# Side-chain swaps in an antibody Fv against a WapI family immunity protein

Target, a WapI family immunity protein from Lachnospiraceae: MDNKLELNLDGTLVTLQIEDYKKRDWCNCTMRVHSDFISYDLCDDETFESDEIDIMITWFKKLLSGDIEEIEELEFTEPFVEFQLYPATEDCDVSADWRFCLWYDEETRKQVFTNNYLILDMDRDDIEMLVKYLESLSD

Starting Fv, with heavy chain (HC) and light chain (LC) each numbered sequentially: VH: EVQLVESGAEVKKPGSSVKVSCKASGGIFSNNAITWVRQAPGQGLEWVGGFLLRRGTANYAQKFQGRVTITADESTSTAYMELTSLTSEDTAVYYCARSISRSYRWLDPWGQGTLVTVSS VL: DIQLTQSPSSLSASVGDRVTITCQASQDVYYRLNWYQQKPGKAPNLLIYDIDELQTGVPSRFRGSGSGTDFTFTISSLQPEDIATYYCQQSDLKTVTFGQGTRLEIK

Computed backbone of the complex, before any changes:
Amino acid sequence: MDNKLELNLDGTLVTLQIEDYKKRDWCNCTMRVHSDFISYDLCDDETFESDEIDIMITWFKKLLSGDIEEIEELEFTEPFVEFQLYPATEDCDVSADWRFCLWYDEETRKQVFTNNYLILDMDRDDIEMLVKYLESLSD
Amino acid sequence: EVQLVESGAEVKKPGSSVKVSCKASGGIFSNNAITWVRQAPGQGLEWVGGFLLRRGTANYAQKFQGRVTITADESTSTAYMELTSLTSEDTAVYYCARSISRSYRWLDPWGQGTLVTVSS
Amino acid sequence: DIQLTQSPSSLSASVGDRVTITCQASQDVYYRLNWYQQKPGKAPNLLIYDIDELQTGVPSRFRGSGSGTDFTFTISSLQPEDIATYYCQQSDLKTVTFGQGTRLEIK
Repeated sequence: MDNKLELNLDGTLVTLQIEDYKKRDWCNCTMRVHSDFISYDLCDDETFESDEIDIMITWFKKLLSGDIEEIEELEFTEPFVEFQLYPATEDCDVSADWRFCLWYDEETRKQVFTNNYLILDMDRDDIEMLVKYLESLSD
Repeated sequence: EVQLVESGAEVKKPGSSVKVSCKASGGIFSNNAITWVRQAPGQGLEWVGGFLLRRGTANYAQKFQGRVTITADESTSTAYMELTSLTSEDTAVYYCARSISRSYRWLDPWGQGTLVTVSS
Repeated sequence: DIQLTQSPSSLSASVGDRVTITCQASQDVYYRLNWYQQKPGKAPNLLIYDIDELQTGVPSRFRGSGSGTDFTFTISSLQPEDIATYYCQQSDLKTVTFGQGTRLEIK
């Protein structure tokens, strides 16, 4: 299995690579979001605790199986990303927003997070690919 | 290593406010979480609220929402908890505690505690 | 809100006894369950984090176990200095919850 996830979200290429999946510890991640107007990179940074990956898998699987009745938000200890989960309706299948928090380094090398986000929509197939990738980390 | 030193004991009248400080020494203050836990005489531990320095956000127990404000000053490595509209039920020892995890995950070390007495 | 219920609320045991305290969460807390010891007049002290990891300097007679919603704290052979109140604690990103505490006394 590839140690990297690649998604094309409406013409925006998103890659996710989780480097150091560790029991009860931080996972270093590299994420890249790239399109004609946007380049966002997070390189080898502590983004998720391992149990936050377990929480993601649990909630996305509930979304896919129809076990979620309301819109749900997934937040993390580090604010690099968020997800918003949309259960199916009469007219639309399940979907999710993958939200990337914009930040900058100040002179002291401290990341300063903003309230501005890149928001990318995921359909069922994108969500299934994400879950499959995350589940492969514990193999 | 890291030590947390709290401000001195306070005696307050009902309806007033108290502001307790918690100064960290010997370690990194930024990227940690700071929390406030109180203990009334003979009672258990009760979370008041906390501050996630990495996120720059405060969280409060619902019981204290609207009466408590928790802030941090990174330049002095000091956190503050202000509690308003005091009643005798607020008489307690107020502890600050740190989590080295960037969230409130586990709490180590703890401050020595600040006794706040609210009496007429 | 997540609630933590400890059992028993108090107990007496003899030196050398095996002591067991339980903590039940109202929902899954994953690995985020910790145990603290508080001696009279002192701040709480972290003993065990992430269910079963001993904090540096904590004697090996202390042990944590459990998963999901059901957790256990054990002292394998009670010592006189173990007189204290013991608390379980969980946190998520926005809240911290303590159990009500278990007061341990020596017979």

All structures and binding effects here were predicted by computation, not measured.

## 1. HC R102Y and S103Y

In CDR-H3, HC R102 lay against target W26 and formed salt bridges with target E46 and E78, while HC S103 grazed target T77. Swapping both for tyrosine yielded a binder predicted to grip far less firmly than the start, which remained the working design.

The variant could not be placed reliably. Lost charge pairing was a plausible cause, as was crowding by the rings.

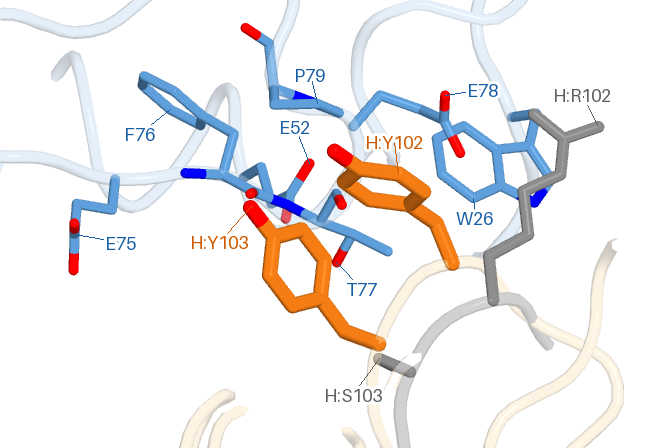
HC R102Y and S103Y overlaid on the earlier pose, with old side chains gray, new ones orange and target residues, including W26, T77 and E78, blue. Dashes in these pictures mark polar contacts in a single prediction; some don't hold up in repeat predictions, and the text doesn't count them.

## 2. HC S30D with LC Y30F and Y31I

HC S30 in CDR-H1 had no stable contact. In CDR-L1, LC Y30 rested on target I55 and LC Y31 on target R24. With these swaps included, the binder was predicted to outbind the working design, and it took over that role.

LC F30 reached target T58 as well as I55, LC I31 settled against target D51, and HC D30 stayed free. Phenylalanine, lacking the hydroxyl, may have suited that fairly nonpolar helical patch, though no swap could be credited alone.

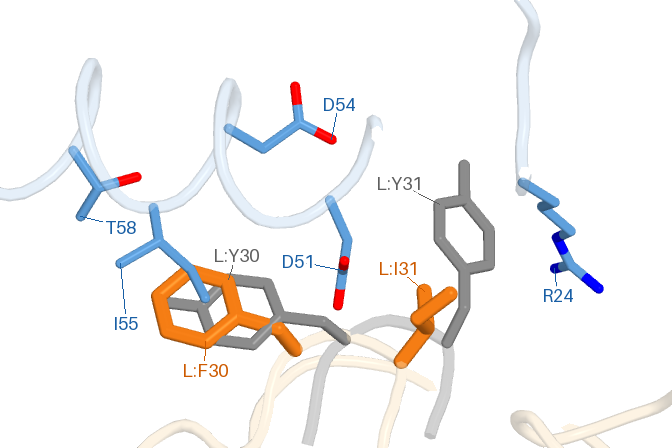
LC Y30F and Y31I near target R24, D51, I55 and T58.

## 3. LC E53D and K94S

LC E53 in CDR-L2 no longer held its initial salt bridge to target R24, while LC K94 in CDR-L3 paired with target E75. Set against the working design, this variant showed far inferior predicted binding and was dropped.

Neither new residue kept a contact, and the binder shifted. Serine's inability to replace the lysine's charge and reach seemed the likelier cause.

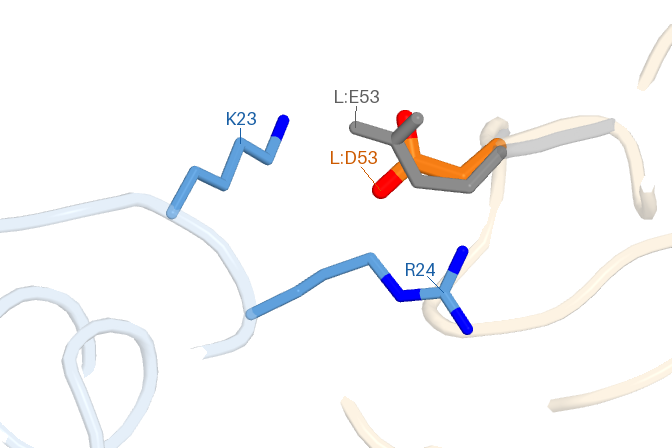
LC E53D near target K23 and R24, with the old binder overlaid on the new pose.

## 4. HC R55K and R102H

HC R55 in CDR-H2 hydrogen-bonded to the backbone of target F76 and leaned on target P79. HC R102 engaged target W26, E46 and E78. If these swaps went ahead, the prediction ran, the unchanged working design would be much the better binder.

No dependable pose emerged. Lysine keeps the charge without arginine's flat, hydrogen-bonding guanidinium group, and histidine is shorter and mostly neutral, so either could have been responsible.

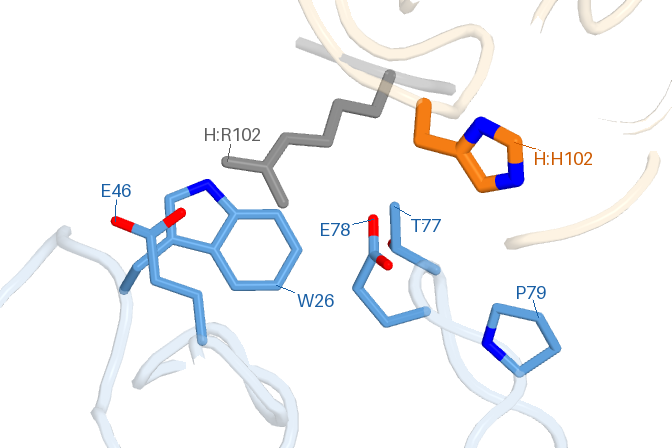
HC R102H overlaid on the earlier pose, near target W26, E46 and E78.

## 5. HC F29S with LC E53L

Neither HC F29 in CDR-H1 nor LC E53 in CDR-L2 touched the target consistently. Under these swaps, predicted binding was better, and both entered the working design.

LC L53 now lay against target R24, while HC S29 made no lasting contact. Leucine may have suited the hydrocarbon stretch of the arginine, although an indirect effect of the serine on its loop remained possible.

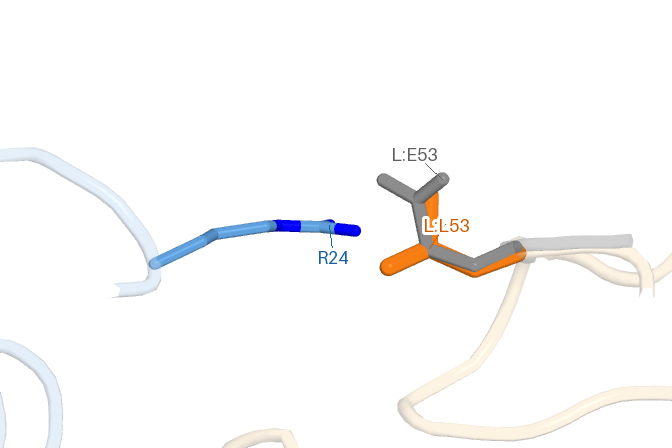
LC E53L beside target R24.

## 6. HC D30S with LC F30Y and L53D

HC D30 was free of the target, LC F30 covered target I55 and T58, and LC L53 met target R24. The swaps produced a binder expected to hold far less firmly than the working design, and they were discarded.

LC Y30 retained only target I55, and neither LC D53 nor HC S30 found a partner. Reduced nonpolar packing probably contributed. As in variant 3, aspartate at LC 53 formed no steady salt bridge with target R24, despite its opposite charge.

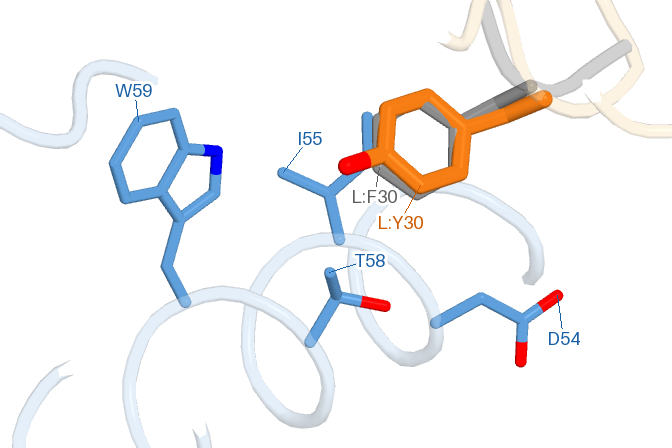
LC F30Y near target D54, I55, T58 and W59.

## 7. HC D30F and R105H

HC D30 had no regular partner, whereas HC R105 in CDR-H3 formed salt bridges with target E49 and D51. Carrying these swaps, the binder was predicted to underperform the working design by a wide margin.

HC F30 touched target K110, and HC H105 offered only a hydrogen bond to target E49. A short, largely uncharged ring likely served this acidic patch poorly, though the phenylalanine's share was unknown.

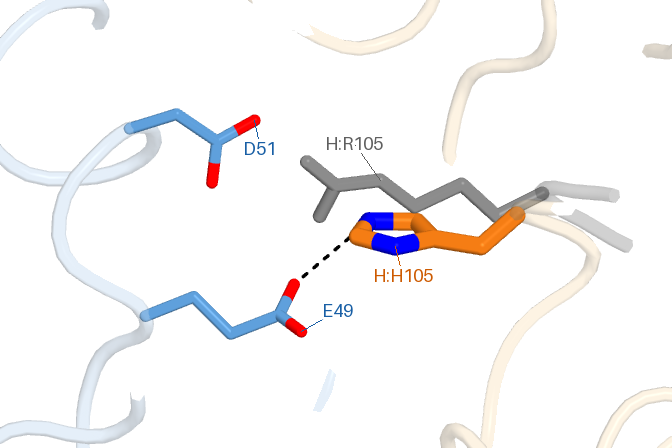
HC R105H beside target E49 and D51.

## 8. LC F30R, R32V and D52G

LC F30 sat on target I55 and T58. LC R32 in CDR-L1 bridged to target E49, D51 and E52, and LC D52 in CDR-L2 paired with target R24. Compared with the working design, the variant's computed binding was far inferior.

The binder moved, and LC R30 found target W59, E72 and the E73 backbone. HC S101 gained a hydrogen bond to target E49, and HC R105 engaged target E52. However, LC V32 and G52 held nothing, and LC K94 lost target E75. The new contacts apparently could not repay the broken salt bridges.

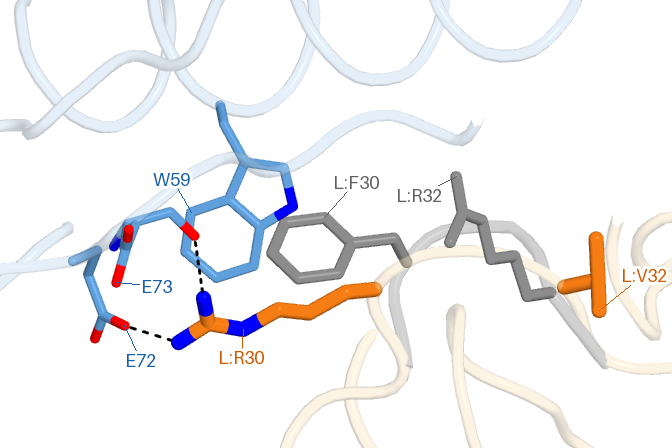
LC F30R and R32V with target W59, E72 and E73, the old binder overlaid on the new pose.

## 9. HC R55Y with LC D52Q

HC R55 held the target loop at the F76 backbone and P79, and LC D52 formed a salt bridge with target R24. Were these swaps adopted, the existing working design was predicted to be the better binder by far, so it stayed.

The variant's placement was too uncertain to assign contacts. Each swap removed a charged group with an established partner, which may explain the decline.

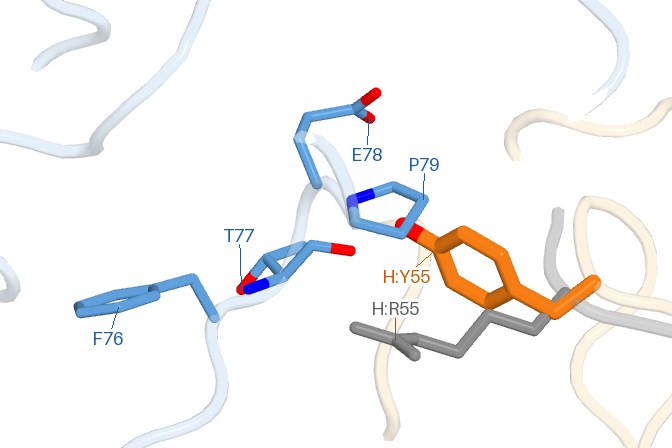
HC R55Y overlaid on the earlier pose, near target F76, T77, E78 and P79.

## 10. HC R54I with LC F30Y

HC R54 in CDR-H2 lay against target E78 and F113, with a salt bridge to that glutamate and a hydrogen bond to target Q111. LC F30 touched target I55 and T58. Under these swaps, modelled binding was worse than the working design's, and neither was kept.

HC I54 merely rested on target E78, and LC Y30 again missed target T58, although LC L93 gained target T77. The lost polar bonds and the reduced ring contact could each have contributed.

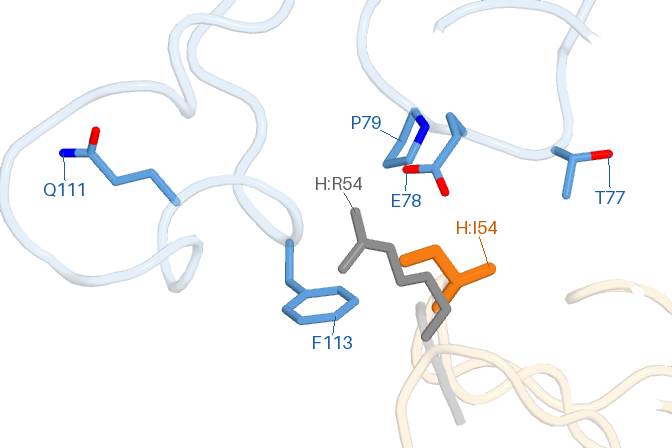
HC R54I near target E78, Q111 and F113.

## 11. HC R102M and S103H with LC I31R

HC R102 rested on target W26 and paired with target E46 and E78, HC S103 skimmed target T77, and LC I31 touched target D51. These swaps gave a binder predicted to grip much less firmly than the working design.

Once more, a variant lacking HC R102 had no trustworthy pose. Methionine is long but uncharged, which suggested that the charge mattered, although the other swaps prevented a clean test.

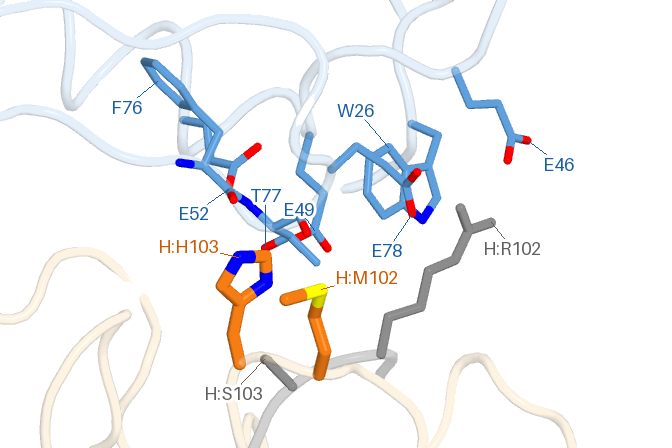
HC R102M and S103H overlaid on the earlier pose, near target W26, E46, T77 and E78.

## 12. HC I100D with LC I51A

HC I100 in CDR-H3 and LC I51 in CDR-L2 both lacked persistent target contacts. With these swaps in place, the binder was expected to outbind the working design, and both were carried forward.

Neither new residue engaged the target. Elsewhere, HC D30 gained a salt bridge to target R109, and LC I31 reached target R24. The loops may have settled differently, but no direct contact at either swapped position explained the gain.

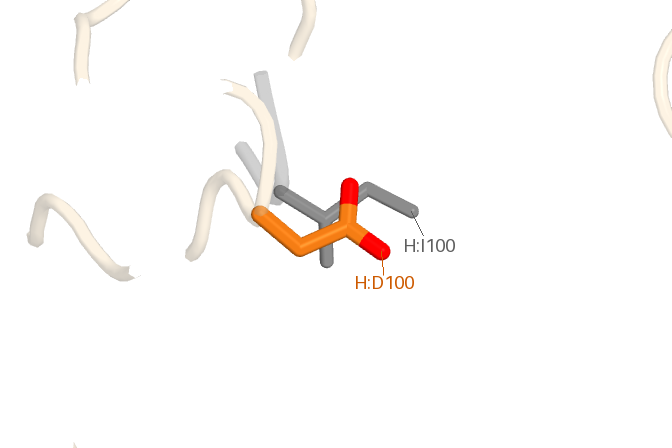
HC I100D, with no target residue near enough to be drawn.

## 13. LC F30P and R32F

In CDR-L1, LC F30 lay on target I55 and T58, and LC R32 paired with target E49, D51 and E52. The variant was weighed against the working design, and its predicted binding came out far inferior.

LC P30 only brushed target I55, while LC F32 pressed against target D51 and I55. A neutral ring was probably a poor substitute for charge pairing, and proline may also have strained the loop.

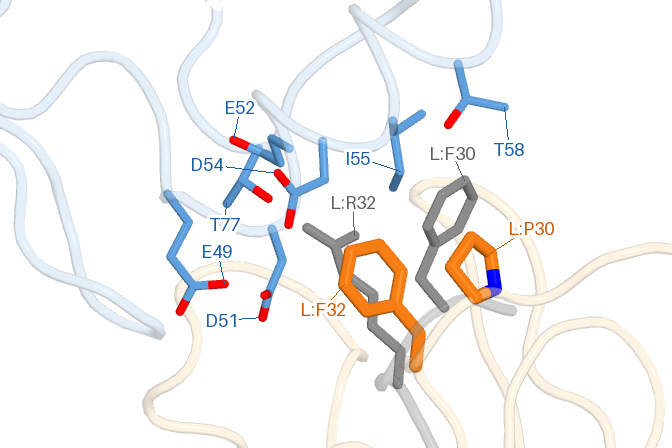
LC R32F and F30P near target E49, D51, E52, I55 and T58.

## 14. HC R54K and R105W

HC R54 engaged target E78, Q111 and F113, and HC R105 bridged to target E49 and D51. Had these swaps gone ahead, the prediction was that the untouched working design would bind far better.

In a shifted pose, HC K54 kept the salt bridge to target E78 but lost target Q111 and F113, and HC W105 hydrogen-bonded to target T77. LC R32 lost target D51 and E52, and HC D30 lost target R109. The bulky tryptophan may have displaced the wider charged network, though its effect was not isolated.

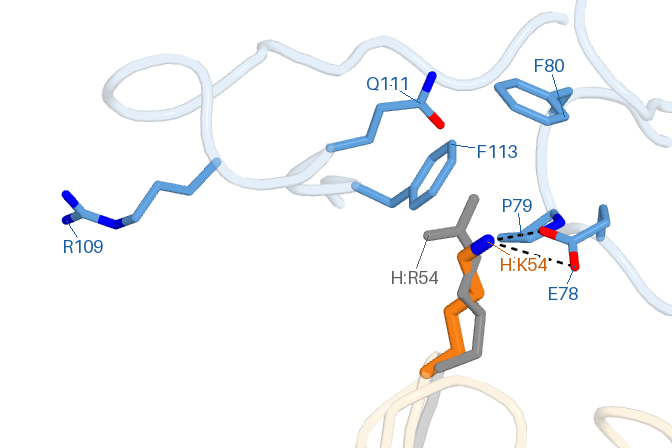
HC R54K near target E78, R109, Q111 and F113.

## 15. HC R54Y with LC L93F

HC R54 linked target E78, Q111 and F113, while LC L93 in CDR-L3 lay along target E75, F76 and T77. Under these aromatic swaps, computed binding was far worse, and the working design stood.

LC F93 kept the leucine's partners. HC Y54 touched target F113 and hydrogen-bonded to target E78, but lacked the salt bridge and the bond to target Q111. HC R55 gained a hydrogen bond to the target T77 backbone, while HC D30 lost target R109. With packing largely preserved, lost charge pairing seemed the likeliest explanation.

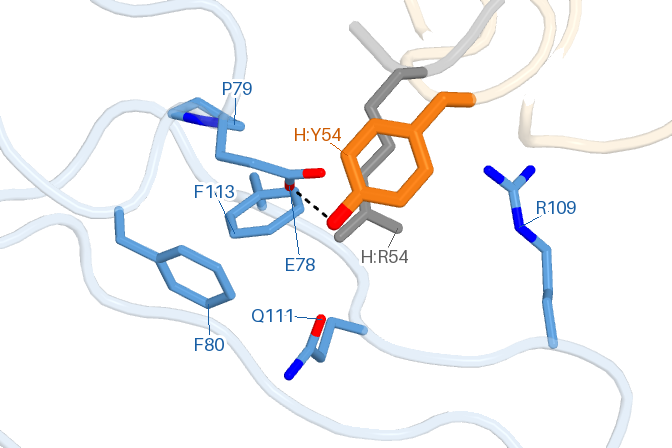
HC R54Y near target E78, R109, Q111 and F113.

## 16. HC R54T and S103M

HC R54 contacted target E78, Q111 and F113, and HC S103 scarcely reached target T77. The swaps yielded a binder modelled as gripping far less firmly than the working design.

HC M103 made fuller contact with target T77, but HC T54 held nothing. HC R55 also lost target P79, and HC D30 lost target R109. Threonine was presumably too short to span the gap, which may have loosened neighbouring contacts.

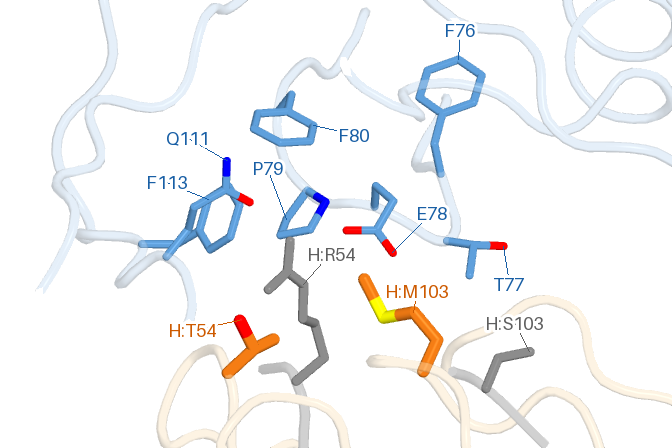
HC R54T and S103M near target T77, E78, P79, Q111 and F113.

## 17. HC D30F with LC R32Y

HC D30 paired with target R109, and LC R32 with target E49, D51 and E52. As long as these swaps were included, the binder was predicted to fall far short of the working design, so they were left out.

No reliable pose was obtained. Both swaps replaced a salt-bridging residue with a neutral ring, a plausible cause that could not be assigned to either alone.

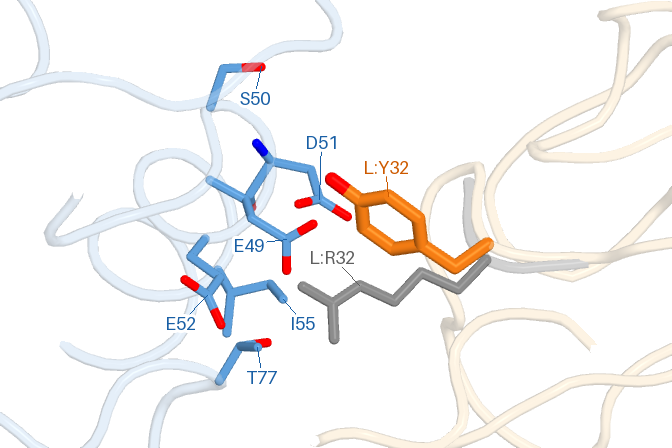
LC R32Y overlaid on the earlier pose, near target E49, D51 and E52.

## The final design

Variant 12 was the best overall, with a confidently modelled interface and far better predicted binding than the start. It carried HC F29S, S30D and I100D, together with LC Y30F, Y31I, I51A and E53L.

Final sequence: VH: EVQLVESGAEVKKPGSSVKVSCKASGGISDNNAITWVRQAPGQGLEWVGGFLLRRGTANYAQKFQGRVTITADESTSTAYMELTSLTSEDTAVYYCARSDSRSYRWLDPWGQGTLVTVSS VL: DIQLTQSPSSLSASVGDRVTITCQASQDVFIRLNWYQQKPGKAPNLLIYDADLLQTGVPSRFRGSGSGTDFTFTISSLQPEDIATYYCQQSDLKTVTFGQGTRLEIK

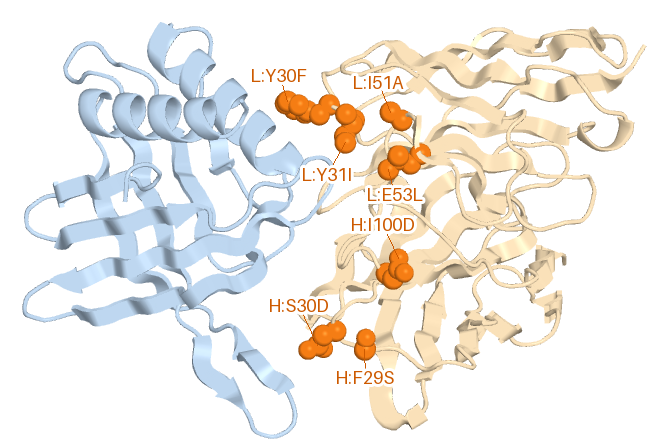
The whole final complex, with the target pale blue, the binder pale orange and side chains that differ from the start as orange spheres.

## What this target wants from a binder

The predictions favored arginines facing the target's acidic surface: HC R102 at target E46, E78 and W26; HC R54 at target E78, Q111 and F113; HC R105 at target E49 and D51; and LC R32 at target E49, D51 and E52. HC R55 added a hold on the target F76 backbone. Every variant that replaced one of these fared worse, even with lysine, although each also carried another swap.

Around that core, the favored design matched charges, with LC K94 at target E75, LC D52 at target R24 and HC D30 at target R109. Nonpolar side chains supplied packing: phenylalanine at LC 30 on target I55 and T58, isoleucine at LC 31, and leucine at LC 93. LC L53 touched target R24 when introduced, but that contact did not persist in the final model.

Predicted gains came from grouped swaps at packing positions or outside direct contact. The predictions argued against trading established salt bridges for aromatic bulk or short neutral side chains, even where the replacement made new contacts.